Variants of a minibinder against a bacterial helix-turn-helix protein

A methionine on a loop, just past the end of an alanine-rich stretch of helix, marks the site considered here. It belongs to a bacterial helix-turn-helix domain-containing protein, and the design set against it is a helical minibinder of 90 residues. All structures and effects on binding described below come from computational prediction, and none from laboratory measurement.

Target sequence: MSGTLVTVEQAAEQLKLHPKTVIRYIRQGRLPATRIGKAYRIERARLDEFAGVTSGHTDAGRAVRTTCIVDIPHTTREDAARITTVLNAAAMTGDAATSPLQIDTAFDPLAGSLKVVLIGSPSDAARLLDMLHLLLDSRP

Starting binder sequence: SRLEELKRALKEFAEKHEEYMSPELREQTRHFLEFLETASERESRIVAELLEILVDRFKRVGKKHGLEDSKAWKRLIEIGEDFIEEAEAQ

Modelled complex:
């Protein structure tokens, strides 16, 4: 039964990586794994997600980066601070399988506007844009 | 309210186990707590979205550092998952 858990050696074979490289990803938190005694076990689902992002034959043209520029008019200083706080909290996901997510915000007090620049994977950018929408929609 | 329970559980975990958190996770947690101080029930979906991210990170911390028997850790995970589940049902 090759159930829901695999060994480091099995994961290495699937990812076409050296077992030491797989262990490094686990220790860095990039590949979630469970430690059973002295051995690591990796959920098949987590491995499949990781393989879809980092596999050599999957990665050969799939390093898509999205740059999003969002201009938010009619933003008070307080709203700008709350938006920045939420985005910073969300940006530090630390998902081992994704490229670093970069966020920069700039509040213009004269114009009363906030500019947000997001750089990252399409999935990270989409998640942050959805969260931004929810935050803006929750304002009275 | 569940927001107050969440704030208390998160603060208790941070006070007891901050040393096991990476600087990045500490900063992320600080930003989340800052948002929670002024969050309203209308913002429960936002809180749940952020919490899904953090709960996964806290589960990893507990497994990595052997904290799965800690009352503070267990309470945080339970309250966090309950909050997420309730928000998704609405």
């Amino acid at each position: 039964m090759s159930g829901t858990l695999v060994t480091v050696e099995q994961a290495a074979e699937q990812l076409k990586l050296h077992p030491k490289t797989v262990i490094r990803y686990i220790r860095q938190g990039r590949l979630p794994a469970t430690r059973i005694g002295k051995a690591y076990r990796i959920e098949r689902a987590r491995l499949d997600e990781f393989a879809g992002v980092t596999s050599g034959h999957t990665d050969a043209g799939r390093a898509v980066r999205t740059t999003c520029i969002v201009d938010i008019p009619h933003t008070t200083r307080e709203d700008a601070a709350r938006i920045t706080t939420v985005l910073n909290a969300a940006a530090m996901t630390g998902d081992a399988a994704t490229s670093p997510l970069q966020i920069d915000t700039a509040f213009d007090p004269l114009a009363g506007s906030l500019k947000v620049v997001l750089i990252g994977s399409p999935s990270d950018a989409a998640r942050l844009l959805d969260m931004l929408h929810l935050l803006l929609d929750s304002r009275p | 309210s569940r927001l107050e329970e969440l704030k208390r559980a998160l603060k208790e975990f941070a006070e007891k186990h901050e040393e096991y958190m990476s600087p990045e996770l500490r900063e992320q947690t600080r930003h989340f707590l800052e948002f929670l101080e002024t969050a309203s029930e209308r913002e429960s979906r936002i809180v749940a979205e952020l919490l899904e991210i953090l709960v996964d990170r806290f589960k990893r911390v507990g497994k990595k550092h052997g904290l799965e028997d800690s009352k503070a850790w267990k309470r945080l995970i339970e309250i966090g998952e309950d909050f997420i589940e309730e928000a998704e049902a609405q």

In the starting model, binder helix 2 runs from that methionine, target Met92, to target Arg82, while binder helix 3 lies across target Ala90, Met131 and Leu135. Each variant is made from the current lead, initially this design, and compared with it.

1. Phenylalanine in place of Ile46 is combined with histidine in place of Glu49, both in binder helix 3. The isoleucine rests against target Leu134 and Leu135, the glutamate against Met131. The result is a large predicted loss, and the starting design is kept. The variant cannot be placed on the target with confidence. An aromatic ring may be too bulky beside the leucines, but the effects of the two mutations cannot be separated.

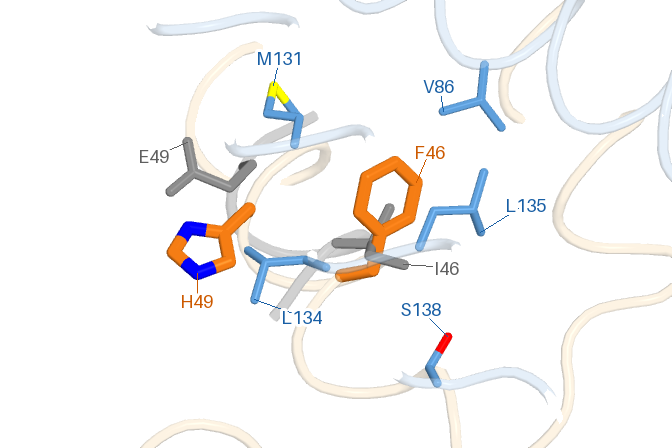
Phenylalanine in place of Ile46 and histidine in place of Glu49 near target Met131, Leu134 and Leu135, with old side chains gray, new ones orange and target residues blue. In every panel, a dashed line is a polar contact in that particular model; the text counts only contacts that most of the models share.

2. Lysine stands in place of Arg45, a helix 3 residue that only grazes target Leu134. The mutation is predicted to be tolerated, and the current lead stays. Lysine makes no lasting contact, which suggests that this position contributes little.

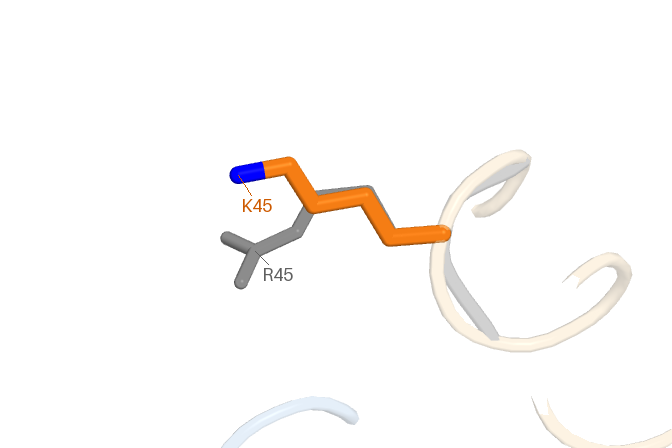
Lysine in place of Arg45, with the old binder laid onto the new pose and no target residue near enough to draw.

3. Binder Leu50, in helix 3, sits among target Val86, Ala89, Ala90 and Met131. With lysine in its place, the variant severely underperforms in silico and is set aside. No reliable arrangement of the complex emerges. The likely cause is the cost of burying a charge among nonpolar side chains that cannot replace the water around it.

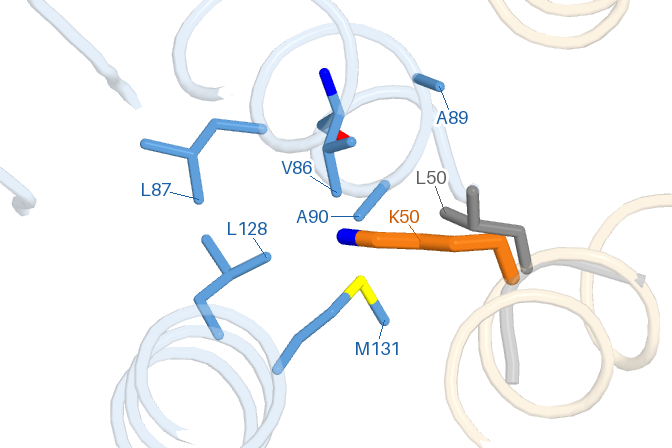
Lysine in place of Leu50, laid onto the earlier design's pose beside target Val86, Ala89, Ala90 and Met131.

4. Farther along helix 3, tyrosine is put in place of Lys59, which has no stable partner on the target. A large predicted gain follows, and this variant becomes the current lead. The ring lies against the target loop of Lys16, Leu17 and His18, and the binder shifts. Binder Asp56 now meets target Leu17, and binder Glu52 hydrogen-bonds to target Gln28. The binder's own Gln28 exchanges its packing against Ala89 and Met92 for a hydrogen bond to the Ala91 backbone. The broad aromatic surface probably supplies a second anchor, away from the patch around Met131.

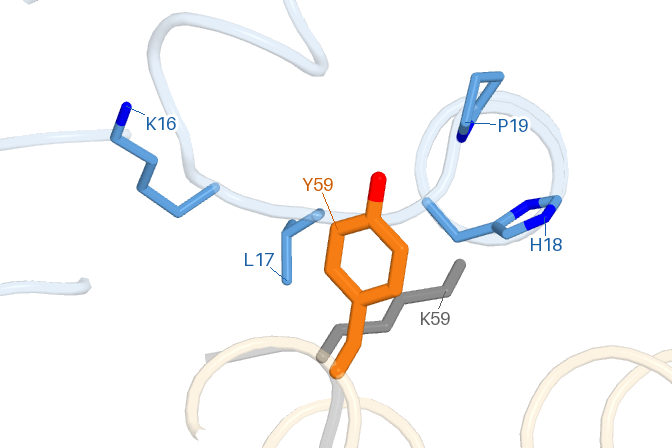
Tyrosine in place of Lys59 beside target Lys16, Leu17, His18 and Pro19, with the old binder laid onto the new pose.

5. Lysine in place of Glu49 reverses a helix 3 charge that lies against target Met131 and close to the similarly charged Asp130. The prediction is neutral, so glutamate remains. The lysine forms a salt bridge with Asp130 and touches Leu134. Such a pair may earn little because water competes for both charges.

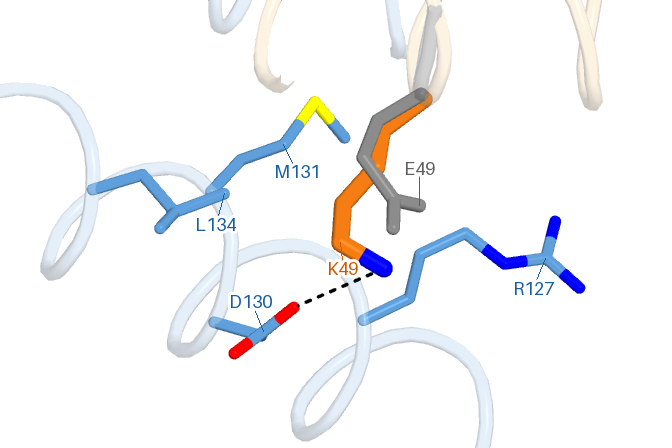
Lysine in place of Glu49, with target Arg127, Asp130, Met131 and Leu134.

6. Glu52 of binder helix 3 leans on target Arg24 and hydrogen-bonds to target Gln28. Tryptophan in its place is predicted to be highly damaging and is not retained. The indole finds no steady contact, and the binder moves, gaining contacts at target Met92 and Thr93. Binder Gln28 loses its hydrogen bonds to the Ala89 and Ala91 backbone, and binder His31 leaves Asn88. A large, uncharged ring seems ill suited to this polar, arginine-rich region.

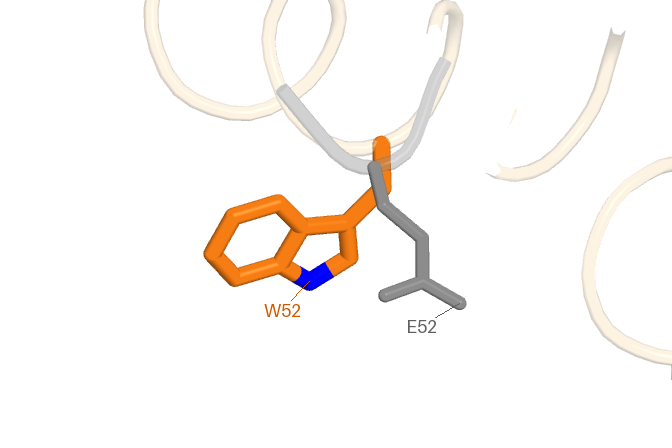
Tryptophan in place of Glu52, with the old binder laid onto the new pose and no target residue within drawing range.

7. In binder helix 2, glutamine is tried in place of His31, whose ring covers target Asn88 and Ala89. This variant underperforms the current lead in silico, and histidine stays. Glutamine touches Thr85 and hydrogen-bonds to the Ala89 backbone, while neighbouring contacts rearrange: binder Gln28 moves a hydrogen bond from Ala91 to Met92, and binder Glu34 loses its packing against Thr85. The flat ring may seat the helix better than a flexible amide does.

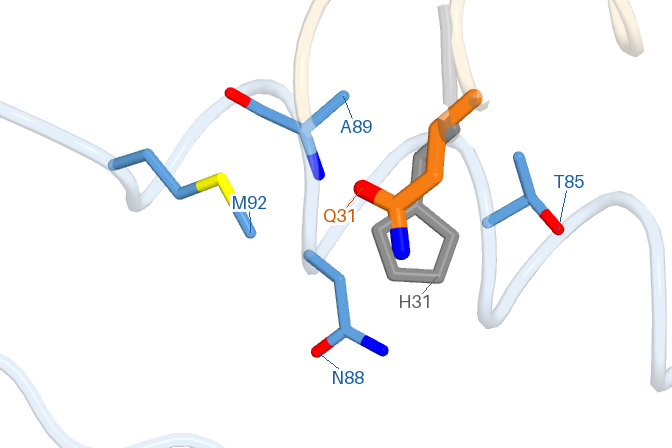
Glutamine in place of His31, with target Thr85, Asn88, Ala89 and Met92.

8. Proline goes in place of Asp82, a residue of binder helix 4 that forms a salt bridge with target Lys20. The outcome is a predicted loss, and the mutation is dropped. Proline has no steady target contact. Although binder Glu49 gains a salt bridge to Arg127, hydrogen bonds from binder Glu52 to target Gln28 and from binder Arg60 to the Leu15 backbone disappear. The missing charge, a distorted helix or both could be responsible.

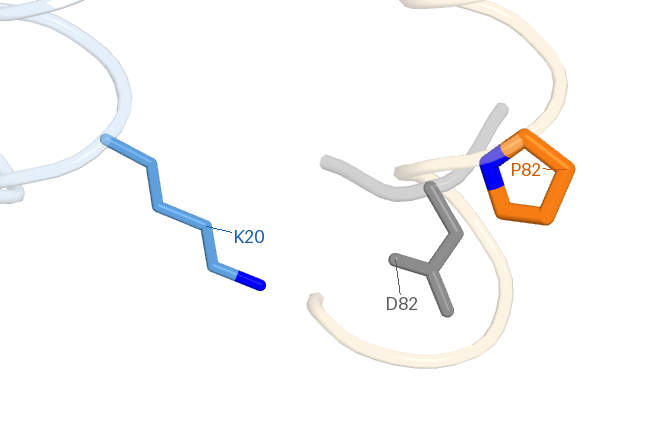
Proline in place of Asp82, with target Lys20.

9. Proline goes in place of Asp56, a residue of binder helix 3 that touches target Leu17 and hydrogen-bonds to Tyr25. The mutation is predicted to be advantageous and joins Tyr59 in the current lead. Proline only brushes Leu17, Thr21 and Tyr25. Elsewhere, binder Glu85 reaches target Lys20, and binder Glu49 no longer crowds the like charge of Asp130. These contacts do not clearly explain the gain, since proline usually strains a helix. Removing a partly buried charge or subtly repositioning the helix might help.

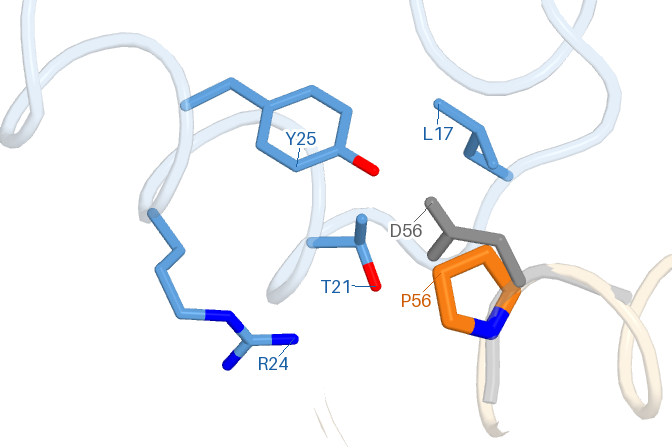
Proline in place of Asp56, with target Leu17, Thr21, Arg24 and Tyr25.

10. Serine in place of Glu24, in binder helix 2, accompanies aspartate in place of Glu52, in helix 3. The first glutamate touches target Gly94, and the second target Arg24 and Gln28. This variant outperforms the current lead in silico, and both mutations are carried forward. Ser24 skims Met92 and Thr93, whereas Asp52 forms salt bridges with target Arg24, Arg30 and Arg127. Binder Glu49 also pairs with Arg127, and binder Glu88 meets Arg24. A short carboxylate fitted among the arginines is a plausible explanation, though neither mutation is tested alone.

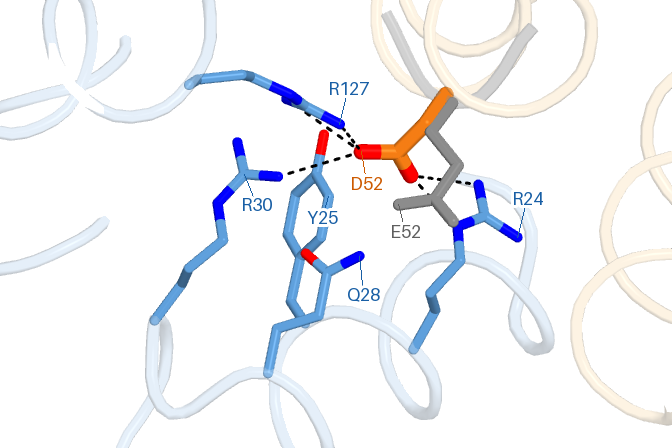
Aspartate in place of Glu52, with target Arg24, Tyr25, Gln28, Arg30 and Arg127.

11. Tryptophan in place of Tyr59 enlarges the helix 3 ring that lies along target Lys16, Leu17 and His18. Predicted binding is essentially unchanged, and tyrosine is kept. Tryptophan retains Leu17 and His18, so either aromatic face appears able to cover this loop.

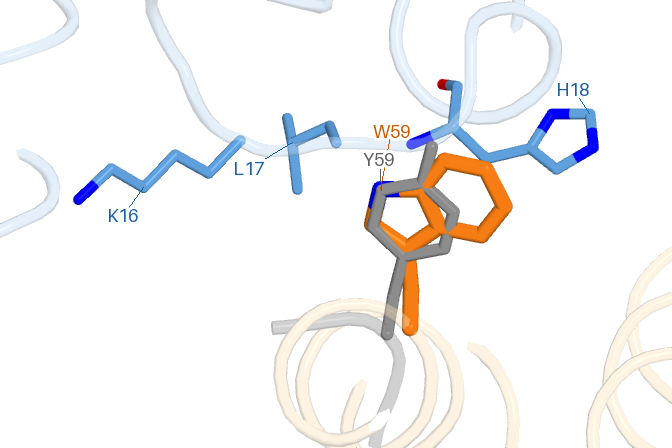
Tryptophan in place of Tyr59, with target Lys16, Leu17 and His18.

12. Binder Ile46 now contacts target Val86, Leu134 and Leu135. Valine in its place is predicted to be tolerated, without displacing the current lead. It reaches the same residues, although binder Glu34 loses a hydrogen bond to Thr85. A smaller branched side chain seems sufficient here.

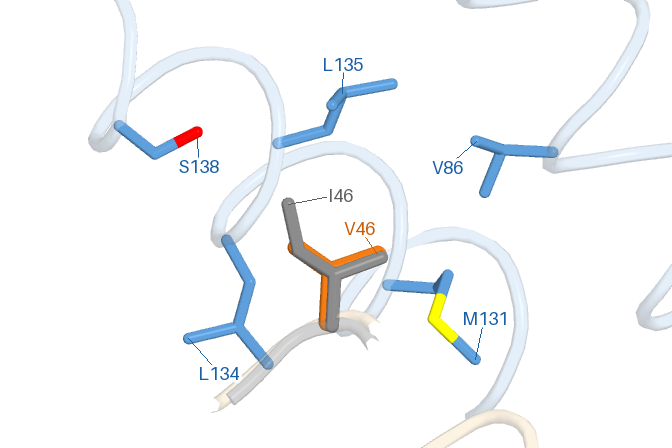
Valine in place of Ile46, with target Val86, Met131, Leu134 and Leu135.

13. In binder helix 4, leucine is put in place of Glu88, which rests on target Arg24 and forms a salt bridge with Arg27. Neither a gain nor a loss is predicted, and the current lead stands. Leucine makes only glancing contact with target Arg24 and Gln28, suggesting that the salt bridge is dispensable.

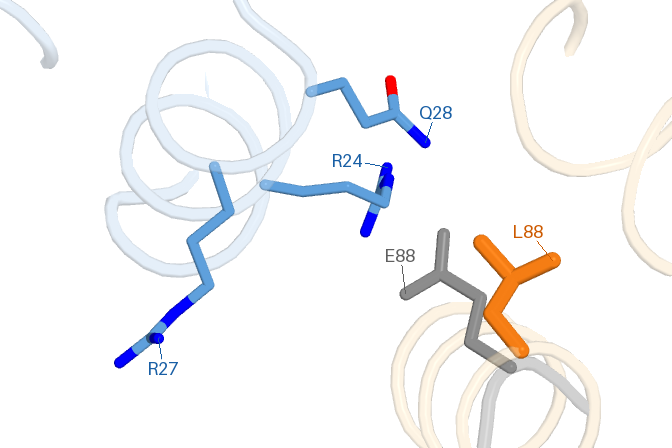
Leucine in place of Glu88, with target Arg24, Arg27 and Gln28.

14. Glutamine in place of the same Glu88 preserves the shape presented to target Arg24 and Arg27 but removes the charge. The variant matches the current lead in silico and is not adopted. Like leucine, glutamine scarcely reaches target Arg24 and Gln28. This position near the binder's end probably bears little load.

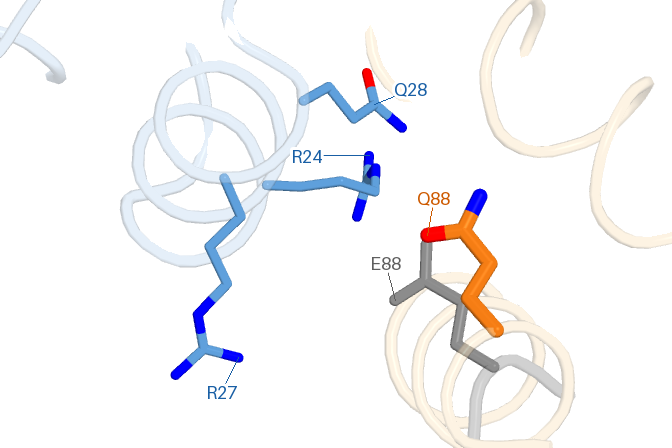
Glutamine in place of Glu88, with target Arg24, Arg27 and Gln28.

15. Glu34 of binder helix 2 lies against target Thr85 and hydrogen-bonds to it. Serine in its place is predicted to be tolerated, leaving the current lead as it is. The shorter side chain hardly touches Thr85, so that hydrogen bond appears to be of minor value.

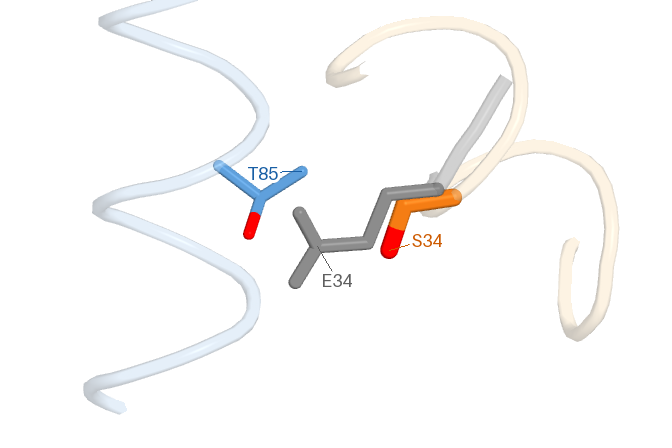
Serine in place of Glu34, with target Thr85.

16. Methionine is tried in place of binder Glu49, which at this stage pairs with target Arg127 and touches Met131. The predicted effect is negligible, and glutamate stays. Methionine lies against Asp130 and Met131 without a salt bridge. With lysine also tolerated, charge seems unimportant here. That points toward phenylalanine as the difficulty in variant 1, although histidine alone remains untested.

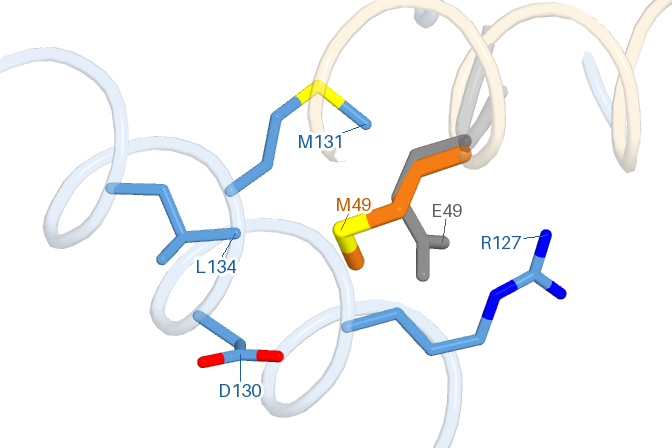
Methionine in place of Glu49, with target Arg127, Asp130, Met131 and Leu134.

17. Aspartate in place of Glu85 shortens a helix 4 side chain that forms a salt bridge with target Lys20. The two designs are level in silico, so the current lead is retained. Aspartate pairs with both Lys20 and Arg27, and the added bridge may be too exposed to matter.

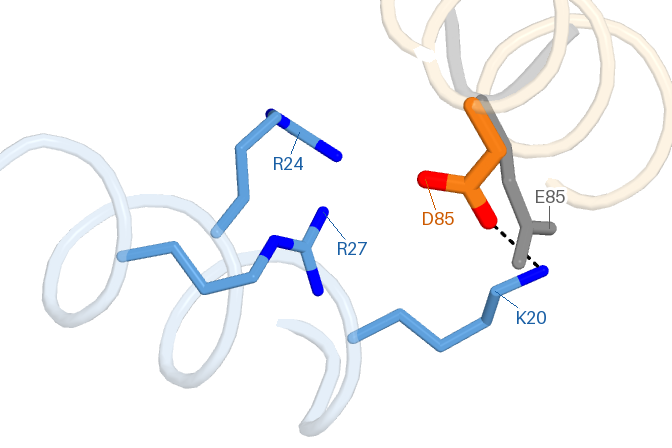
Aspartate in place of Glu85, with target Lys20, Arg24 and Arg27.

18. Arginine stands in place of Lys63, a helix 3 residue in faint contact with target Glu13. The mutation is predicted to be neutral and is not carried forward. Arginine forms a salt bridge with Glu13 but also approaches target Lys16, so attraction and repulsion may cancel.

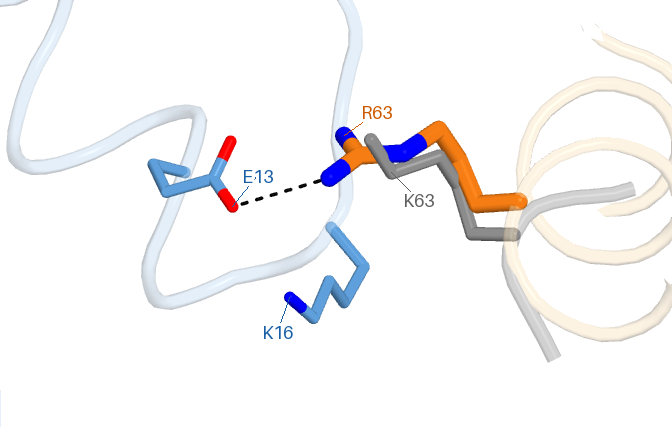
Arginine in place of Lys63, with target Glu13 and Lys16.

The best design overall is variant 10, which carries Ser24, Asp52, Pro56 and Tyr59. It far outperforms the starting design in silico, and its interface is modelled with confidence.

Final binder sequence: SRLEELKRALKEFAEKHEEYMSPSLREQTRHFLEFLETASERESRIVAELLDILVPRFYRVGKKHGLEDSKAWKRLIEIGEDFIEEAEAQ

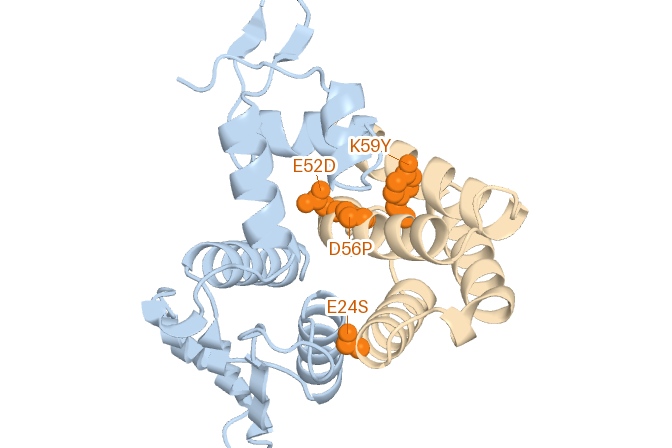
The whole final complex, with the target pale blue, the binder pale orange and the side chains that differ from the start as orange spheres.

The predictions favor a binder that joins two regions of packing across a basic patch. The target surface around Val86, Ala90, Met131 and Leu135 calls for a nonpolar leucine at binder position 50 and a compact branched residue at 46, with histidine at 31 covering target Asn88 and Ala89. The target loop from Lys16 to His18 takes an aromatic ring at 59, either tyrosine or tryptophan. Between these regions, target Arg24, Arg30 and Arg127 suit an acidic residue at 52, with aspartate preferred when accompanied by serine at 24. Proline is favored over aspartate at binder position 56, but aspartate over proline at 82, opposite target Lys20.

The changes to avoid, by the same predictions, are a buried lysine at binder position 50, a bulky ring at 52, glutamine at 31, and phenylalanine at 46 together with histidine at 49. Positions 34, 45, 49, 63, 85 and 88 accept the single mutations tried, and adding or removing a salt bridge among them does little to predicted binding.